# Minibinder mutations against a Roadblock/LAMTOR2 domain

The target was a Roadblock/LAMTOR2 domain-containing protein from Thermofilum sp. ex4484_82.

Target sequence: MERFNEIKNFLQKESMNTTGVEAITLVSVEGLPLVSATSLKVDDVAVSAMTSAMLAIGEKASKELERGNLIKILVEGEKGYIVATQVNSSAILTVLTKKNVNLGLIFLKMKQLANKISNLLPKIS

Starting minibinder sequence: MSKAEKILEAFIKEVRKSGSPEAKKFRKILKEHPEDIRKVYRKFAKKHRTVIKMFDLYVKEGDKEGTEHIMDVMAENLGRAVLRYIREKQ

Predicted complex (target, then binder):
């Protein structure tokens, strides 16, 4: 199976199988969209840029305030959540969800998904 | 020719072959402002190492869907950066 479709299939499967997921986007750490699976029309350029900026700030804050290495960021809005975690040195996994979701399940599924796709991404040195 | 410049030439080749809206828009910029693309690309490639490396990987592997997808991302984002550069130097 070609690399792009393997990654996309992992994202699509989790989007369809996890209740309340509206979009899953794989984003470069520099802020550009790499792969998307969405049930909504989402501006993936905006998601990617904002996700990258949030993770950079979160990582700095976590280290400066002695909370350690960043694991994930959660943004709670009136209509749902944005959850983002770094997959590896080059990519970020971002999930948009409805409000009424099981966050524990979302976090577990994101961790599992990140592990599956980490080795399919180019290494950045 | 540097590796980054070789990747730019491969990108332009893909843009010329593609029927996507992103590629069509970029071809207009390529026709009208080819040297501005080269200037802006140098900074773009340094900033966006992941996208550049993924494009190179997909092209080398013959991953046609991955190549087209990243080509569209590059065409839209590099194109926007070139247009901004042109606007600001006027």
């Amino acid at each position: 199976m070609e690399r792009f479709n393997e990654i996309k299939n992992f994202l699509q499967k989790e989007s369809m199988n996890t209740t309340g997921v509206e979009a899953i986007t794989l984003v470069s750490v520099e802020g550009l969209p790499l792969v998307s699976a969405t049930s909504l029309k989402v501006d993936d350029v905006a998601v990617s840029a904002m996700t990258s900026a949030m993770l950079a700030i979160g990582e700095k804050a976590s280290k400066e305030l002695e909370r350690g290495n960043l694991i994930k960021i959660l943004v709670e809005g009136e209509k749902g959540y944005i959850v983002a975690t770094q997959v590896n040195s080059s990519a970020i996994l971002t999930v948009l969800t409805k409000k009424n979701v099981n966050l524990g399940l979302i976090f577990l599924k994101m961790k599992q998904l990140a592990n599956k796709i980490s080795n399919l991404l180019p290494k950045i040195s | 020719m540097s590796k980054a410049e070789k990747i730019l030439e491969a990108f332009i080749k893909e843009v010329r072959k593609s029927g996507s809206p992103e590629a069509k828009k970029f071809r207009k910029i390529l026709k009208e402002h080819p040297e501005d693309i080269r200037k802006v690309y140098r900074k773009f490639a340094k900033k966006h190492r992941t996208v550049i490396k993924m494009f190179d990987l997909y092209v080398k592997e013959g991953d046609k869907e991955g190549t087209e997808h990243i080509m569209d991302v590059m065409a839209e984002n590099l194109g926007r950066a070139v247009l901004r550069y042109i606007r600001e130097k006027q």

All structures and outcomes here came from computational prediction, and none was measured in the laboratory.

## Step 1: A81K

The A81K mutation was favored by the calculation and gave the new parent sequence. Neither alanine nor lysine at this site in binder helix 5 made a lasting contact with the target, so the contacts did not explain the gain.

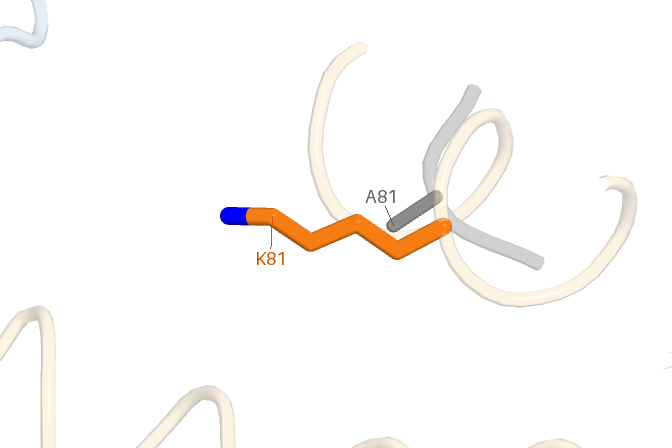
Close-up of A81K, with the old side chain in gray and the new one in orange; target residues, blue in the close-ups, are too distant to appear here. Only one of the repeated predictions is pictured each time, with dashes for its possible hydrogen bonds; only those that persist from model to model count as bonds in the text.

## Step 2: K47R, E61Q, I70M

The calculation favored K47R, E61Q and I70M together, and all three were carried forward. Arg47, like the lysine before it, only grazed target Glu30. Gln61 gave up the salt bridge from Glu61 to target Arg3, though binder Asp63 formed one in this design. Ile70 had rested on target Leu34, whereas Met70 lightly brushed Leu34 and Phe4.

Nearby, binder Met54 shifted from target Leu34 to Phe4 and Ile124, and the backbone of binder Thr50 gained a hydrogen bond to target Glu30. No single mutation could be credited.

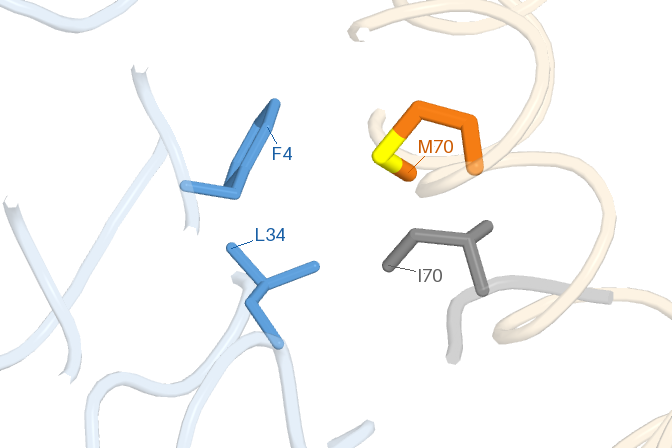
I70M beside target Phe4 and Leu34.

## Step 3: R49E

R49E was strongly disfavored, and the parent sequence was kept. Both side chains, in binder helix 4, made only glancing contact with target Glu30, but the mutation put a negative charge near that carboxylate in place of a positive one. The backbone hydrogen bond from binder Thr50 to Glu30 disappeared, as did the salt bridge from binder Asp63 to target Arg3. An electrostatic penalty was a plausible cause, since charges act beyond direct contact.

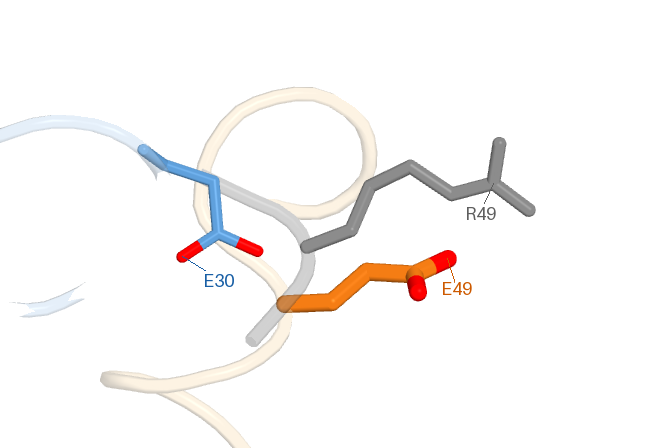
R49E beside target Glu30.

## Step 4: F44Y, R49M, Y58R

Combining F44Y, R49M and Y58R was heavily disfavored, and the variant could not be placed reliably on the target. In the parent sequence, Phe44 lay against target Leu32, Arg49 was near target Glu30, and Tyr58 covered target Arg3, Phe4 and Pro122. An arginine at 58 may have suited this largely nonpolar patch poorly and repelled Arg3, but there were no dependable new contacts to check.

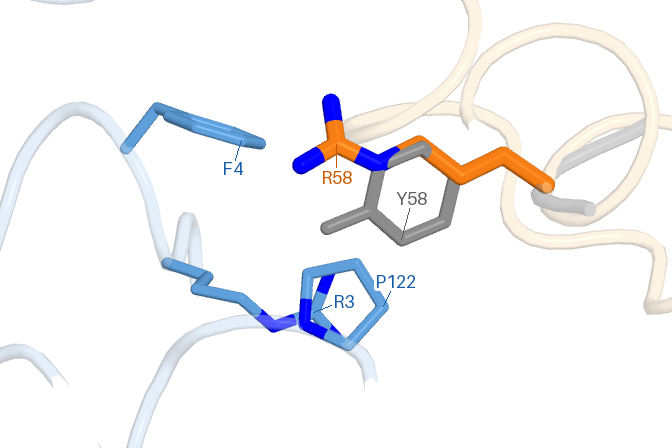
Y58R laid onto the earlier design's pose, with target Arg3, Phe4 and Pro122.

## Step 5: R47H, H48F, T50S

The calculation disfavored R47H, H48F and T50S by a wide margin. His47 made new contacts, hydrogen bonding to the backbone of target Glu30 and leaning on Leu32. Phe48 kept the Leu32 contact of His48 but no longer reached Glu30. Ser50 preserved the hydrogen bonds to Glu30 while losing the threonine's packing against target Ser28 and Ser90. The missing methyl group may have loosened the fit, although its effect was not isolated.

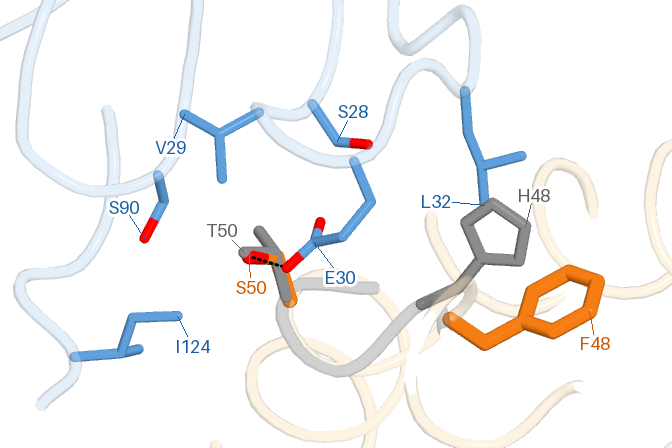
T50S and H48F with target Ser28, Glu30, Leu32 and Ser90.

## Step 6: H69A

On its own, H69A was sharply disfavored. His69, in binder helix 5, had lain against target Phe4 and hydrogen bonded to the backbone of Leu34, a strand residue. Alanine still touched Phe4 but had no polar side chain to make that bond. The result suggested that the histidine helped to locate the helix by pairing ring packing with a directional interaction.

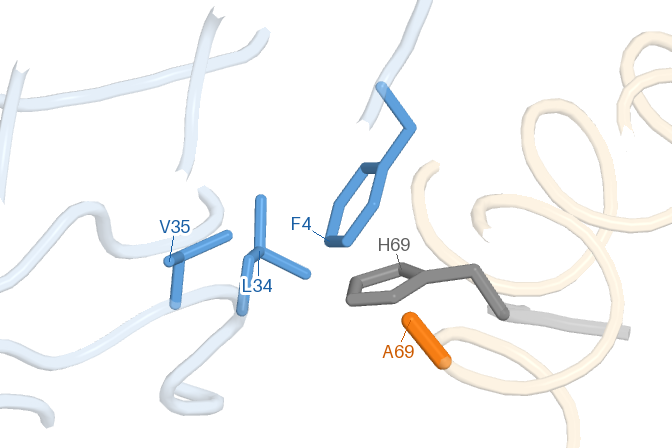
H69A with target Phe4, Leu34 and Val35.

## Step 7: M70I

M70I was neither favored nor disfavored, so the parent sequence retained methionine. The restored isoleucine sat against target Phe4, where Met70 had loosely touched Phe4 and Leu34, and binder Val73 closed in on Leu34. Either aliphatic side chain apparently served here, which hinted that the gain in step 2 owed little to I70M.

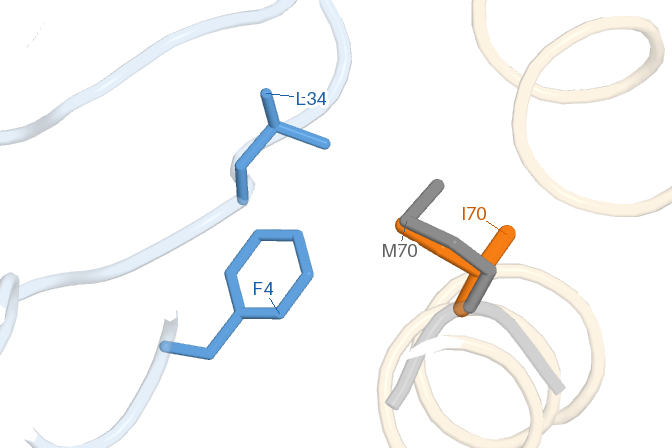
M70I with target Phe4 and Leu34.

## Step 8: F44I, L57A, D63N

The set of F44I, L57A and D63N was strongly disfavored by the calculation. Ile44 lost the contact that the phenylalanine had made with target Leu32, while Ala57 still met target Pro122 as the leucine had. In the binder loop, neutral Asn63 could not keep the aspartate's salt bridge to target Arg3 and merely skimmed Glu2 and Arg3. Binder Glu65 also let go of Arg3. Lost packing and lost charge pairing could both have contributed.

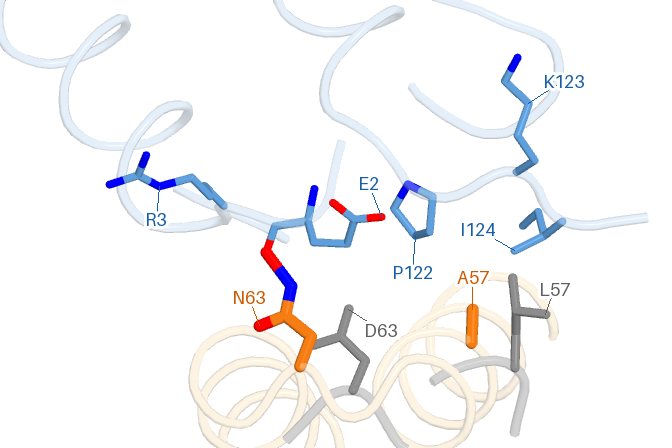
L57A and D63N with target Glu2, Arg3, Pro122 and Ile124.

## Step 9: E65M, H69R, R80W

With E65M, H69R and R80W, the design was heavily disfavored. Glu65 had formed a salt bridge with target Arg3 and hydrogen bonds to the backbone of Arg3 and Phe4, despite lying near the like-charged Glu2. Met65 offered only packing, against target Phe4 and Asn5, and Trp80 lost the contact between Arg80 and target Val45.

Arg69 stayed on target Phe4, bonded to the backbone of Pro33 and Leu34, and added a salt bridge to target Asp44. These new interactions did not rescue the combination.

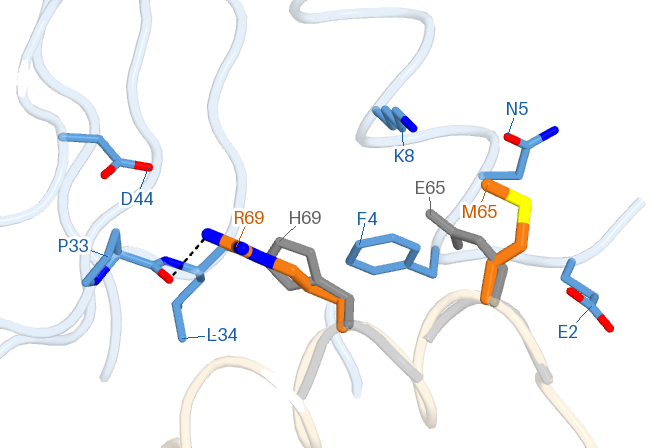
E65M and H69R, with the old binder laid onto the new pose, near target Phe4, Asn5, Pro33, Leu34 and Asp44.

## Step 10: V73W

The calculation strongly disfavored V73W and found no dependable arrangement of the complex. Val73, in binder helix 5, had been in only light contact with target Pro33 and Leu34. Light contact did not necessarily mean spare room: the much larger indole probably could not fit between the helix and the target.

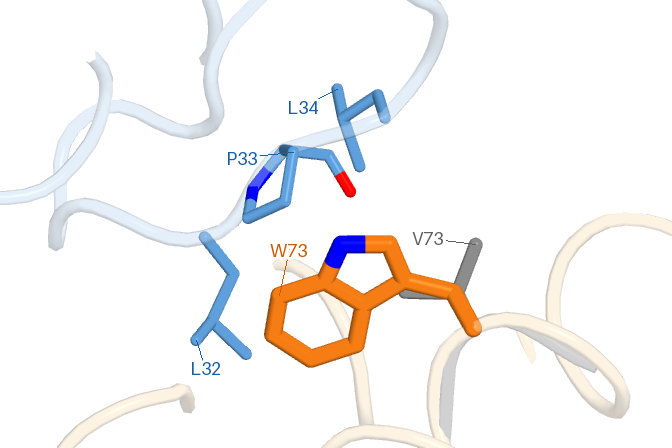
V73W laid onto the earlier design's pose, with target Leu32, Pro33 and Leu34.

## Step 11: R49P, E65G, H69F

R49P, E65G and H69F were together disfavored by a large margin. Pro49 sat closer against target Glu30 than the arginine had, but carried no charge. Gly65 lost the glutamate's polar interactions with target Arg3 and Phe4 and only brushed Met1 and Glu2. Phe69 covered target Phe4 and Val35 but could not hydrogen bond to the Leu34 backbone. Proline and glycine may also have destabilized their helices.

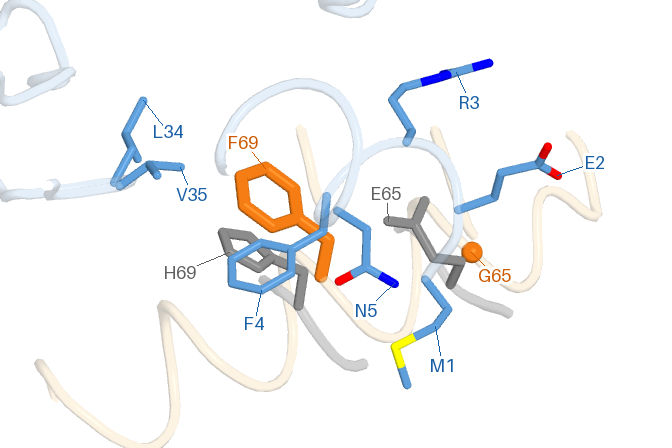
H69F and E65G with target Met1, Glu2, Arg3, Phe4, Leu34 and Val35.

## Step 12: T50N

T50N was disfavored, though less severely than the other rejected single mutations so far. Asn50 maintained the side-chain and backbone hydrogen bonds to target Glu30, but lay against Val29 and Glu30 instead of Ser28 and Ser90. Serine had lost the same packing in step 5, suggesting that threonine's branched shape mattered in addition to its hydrogen bonding.

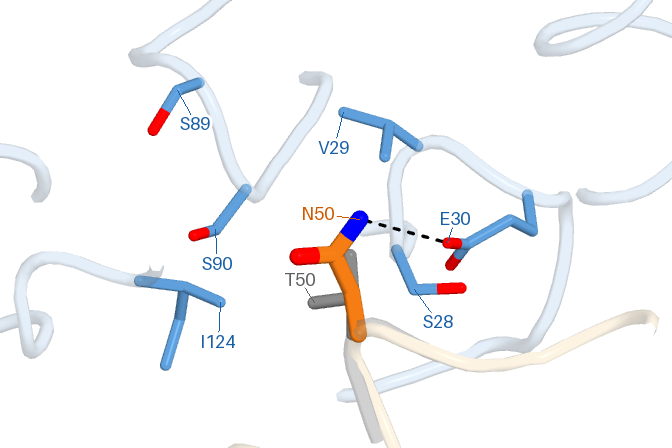
T50N with target Ser28, Val29, Glu30 and Ser90.

## Step 13: L8F, A10E, Y58L

The combination of L8F, A10E and Y58L was favored by the calculation and became the parent sequence. Positions 8 and 10, in binder helix 1, were out of steady contact with the target before and after. Leu58 covered the same target residues as the tyrosine: Arg3, Phe4 and Pro122.

Binder Glu65 gained a hydrogen bond to the backbone of target Asn5 and eased away from Glu2's charge. Binder Met70 settled onto target Phe4, and binder Thr50 reached target Ile124. The smaller leucine may have allowed a closer fit, but the helix 1 mutations could also have contributed.

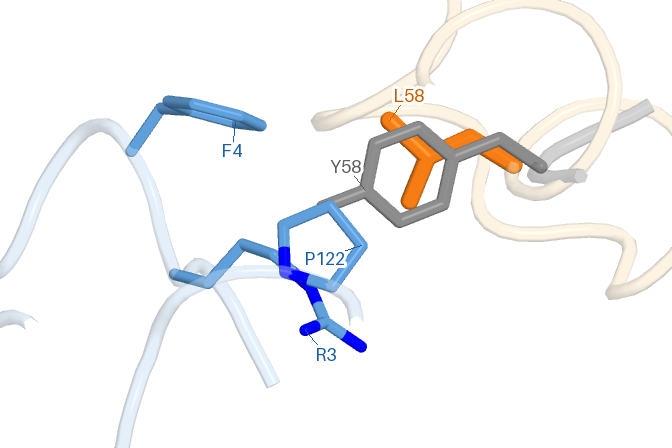
Y58L with target Arg3, Phe4 and Pro122.

## Step 14: H48Y, D63Q, M70Y

Introducing H48Y, D63Q and M70Y was sharply disfavored. Tyr48 held onto target Leu32 but lost the histidine's contact with Glu30, as phenylalanine had in step 5. Gln63 dropped the salt bridge to target Arg3 and made no lasting contact. Tyr70 added target Leu34 to the methionine's Phe4 contact, yet binder Glu65 stopped packing on Phe4 and binder Leu58 left Arg3. The larger ring may have crowded its neighbors, though the three effects could not be separated.

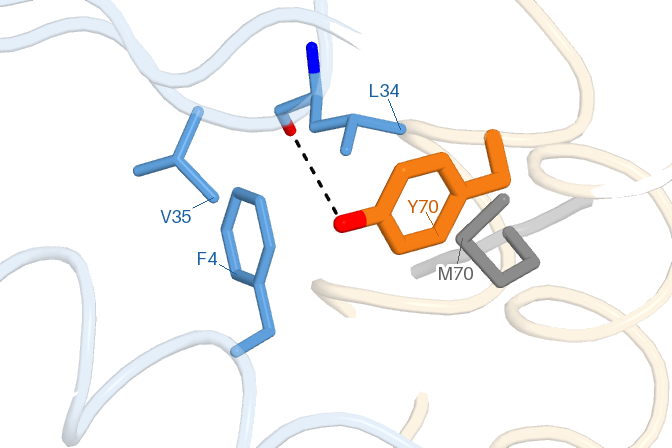
M70Y with target Phe4, Leu34 and Val35.

## Step 15: L58S

The calculation came out strongly against L58S, disfavoring it relative to the parent sequence. Serine kept none of the leucine's contacts with target Arg3, Phe4 and Pro122, and binder Glu65 lost its hydrogen bonds to the backbone of Arg3 and Phe4. This helix 4 position appeared to need a sizable hydrophobic side chain, both to cover the patch and to support the adjacent polar contacts.

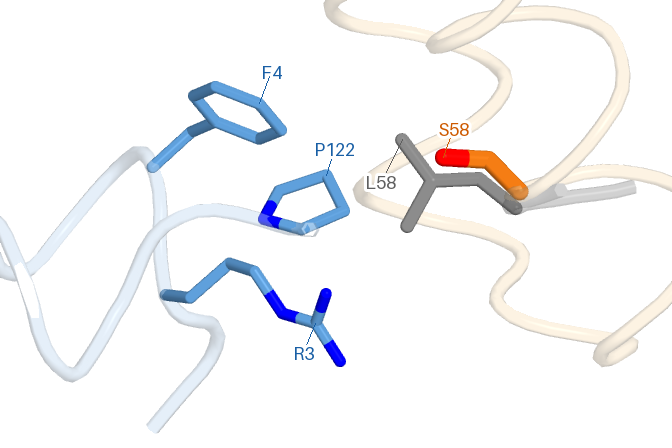
L58S with target Arg3, Phe4 and Pro122.

## Step 16: L57I, E65P, R80I

L57I, E65P and R80I were heavily disfavored as a group. Ile57 contacted target Ile124 in place of Pro122, and Ile80 lost the arginine's contact with target Val45. Pro65 touched only target Glu2, giving up the glutamate's Phe4 packing and its hydrogen bonds to the backbone of Arg3, Phe4 and Asn5. Those backbone groups begin a target helix, where exposed amides suit a carboxylate, so losing this cap was a likely contributor.

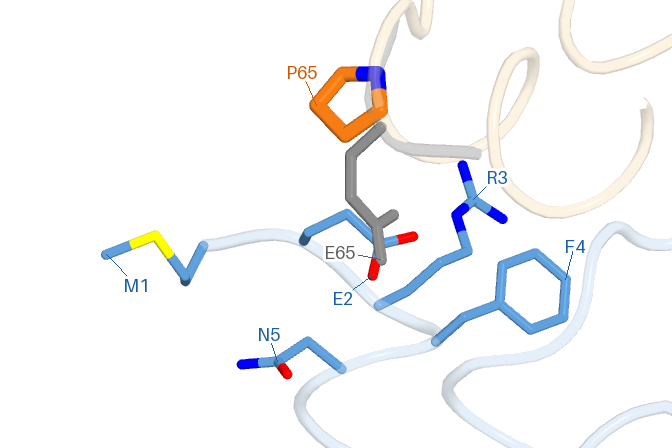
E65P with target Glu2, Arg3, Phe4 and Asn5.

## Step 17: F44A, D63M, H69Y

A variant carrying F44A, D63M and H69Y was strongly disfavored. Ala44 no longer reached target Leu32, and Met63 made only faint contact with target Arg3 in place of a salt bridge. Binder Leu58 also slipped off target Arg3 and Phe4. Tyr69 reproduced the histidine's Phe4 packing and its hydrogen bond to the Leu34 backbone, so the contacts pointed more toward positions 44 and 63, without clearing the tyrosine.

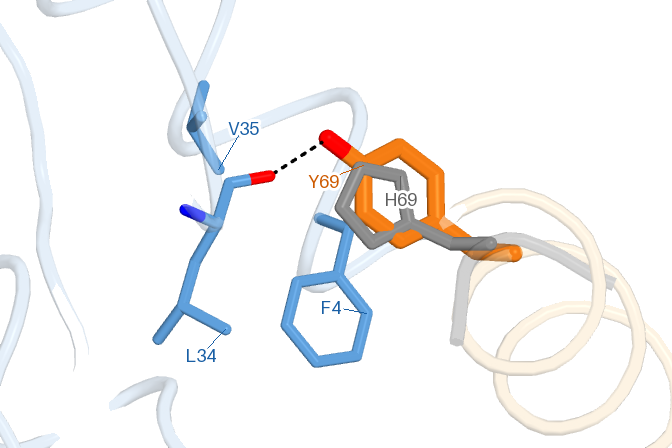
H69Y with target Phe4, Leu34 and Val35.

## Step 18: M54R, E65T, H69I

The calculation disfavored M54R, E65T and H69I by a wide margin, leaving the binder's placement uncertain. In the parent sequence, Met54 nestled among target Leu34, Pro122 and Ile124, a nonpolar setting probably ill suited to arginine. Thr65 was shorter than the glutamate that capped the target helix, and Ile69 had no side-chain donor for the target Leu34 backbone. Any of these could have unsettled the complex.

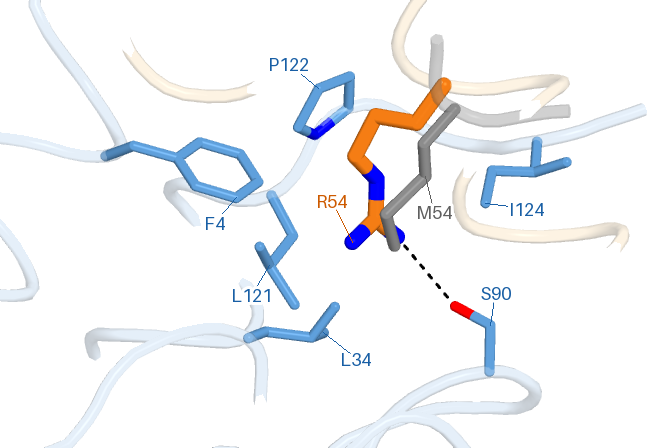
M54R with target Phe4, Leu34, Pro122 and Ile124.

## Final design

The best design was the parent sequence from step 13, carrying L8F, A10E, K47R, Y58L, E61Q, I70M and A81K. It was strongly favored over the starting design, and its interface was predicted with confidence.

Final sequence: MSKAEKIFEEFIKEVRKSGSPEAKKFRKILKEHPEDIRKVYRKFAKRHRTVIKMFDLLVKQGDKEGTEHMMDVMAENLGRKVLRYIREKQ

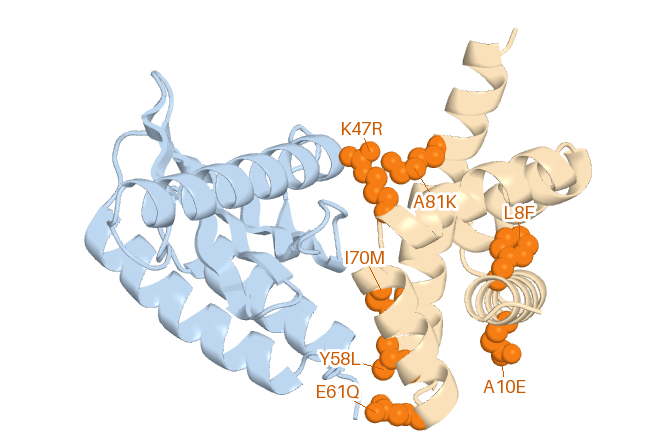
The final complex, with the target in pale blue, the binder in pale orange and side chains that differ from the start as orange spheres.

## What the target wants from a binder

The predictions favored hydrophobic cover from binder helices 4 and 5 over target Phe4, Leu34, Pro122 and Ile124. Met54, Leu57, Leu58, Met70 and Val73 supplied it. Position 58 needed nonpolar bulk, position 70 accepted methionine or isoleucine, and position 73 was better with valine than tryptophan. Binder Phe44, His48, Val51 and Asn77 surrounded target Leu32, and binder Arg80 rested on target Val45.

The calculation also favored precisely placed polar groups. Single mutations supported binder His69 for the target Leu34 backbone, and Thr50 and a positive residue at 49 near target Glu30. Binder Asp63, paired with target Arg3, and Glu65, capping the target's first helix, also looked worth keeping, although they were only ever mutated in combination.

The predictions argued against an acid at 49, a small polar residue at 58, alanine at 69 and a large ring at 73. Less certainly, they discouraged arginine in the hydrophobic patch, and new contacts gained at the cost of the existing hydrogen bonds and salt bridge.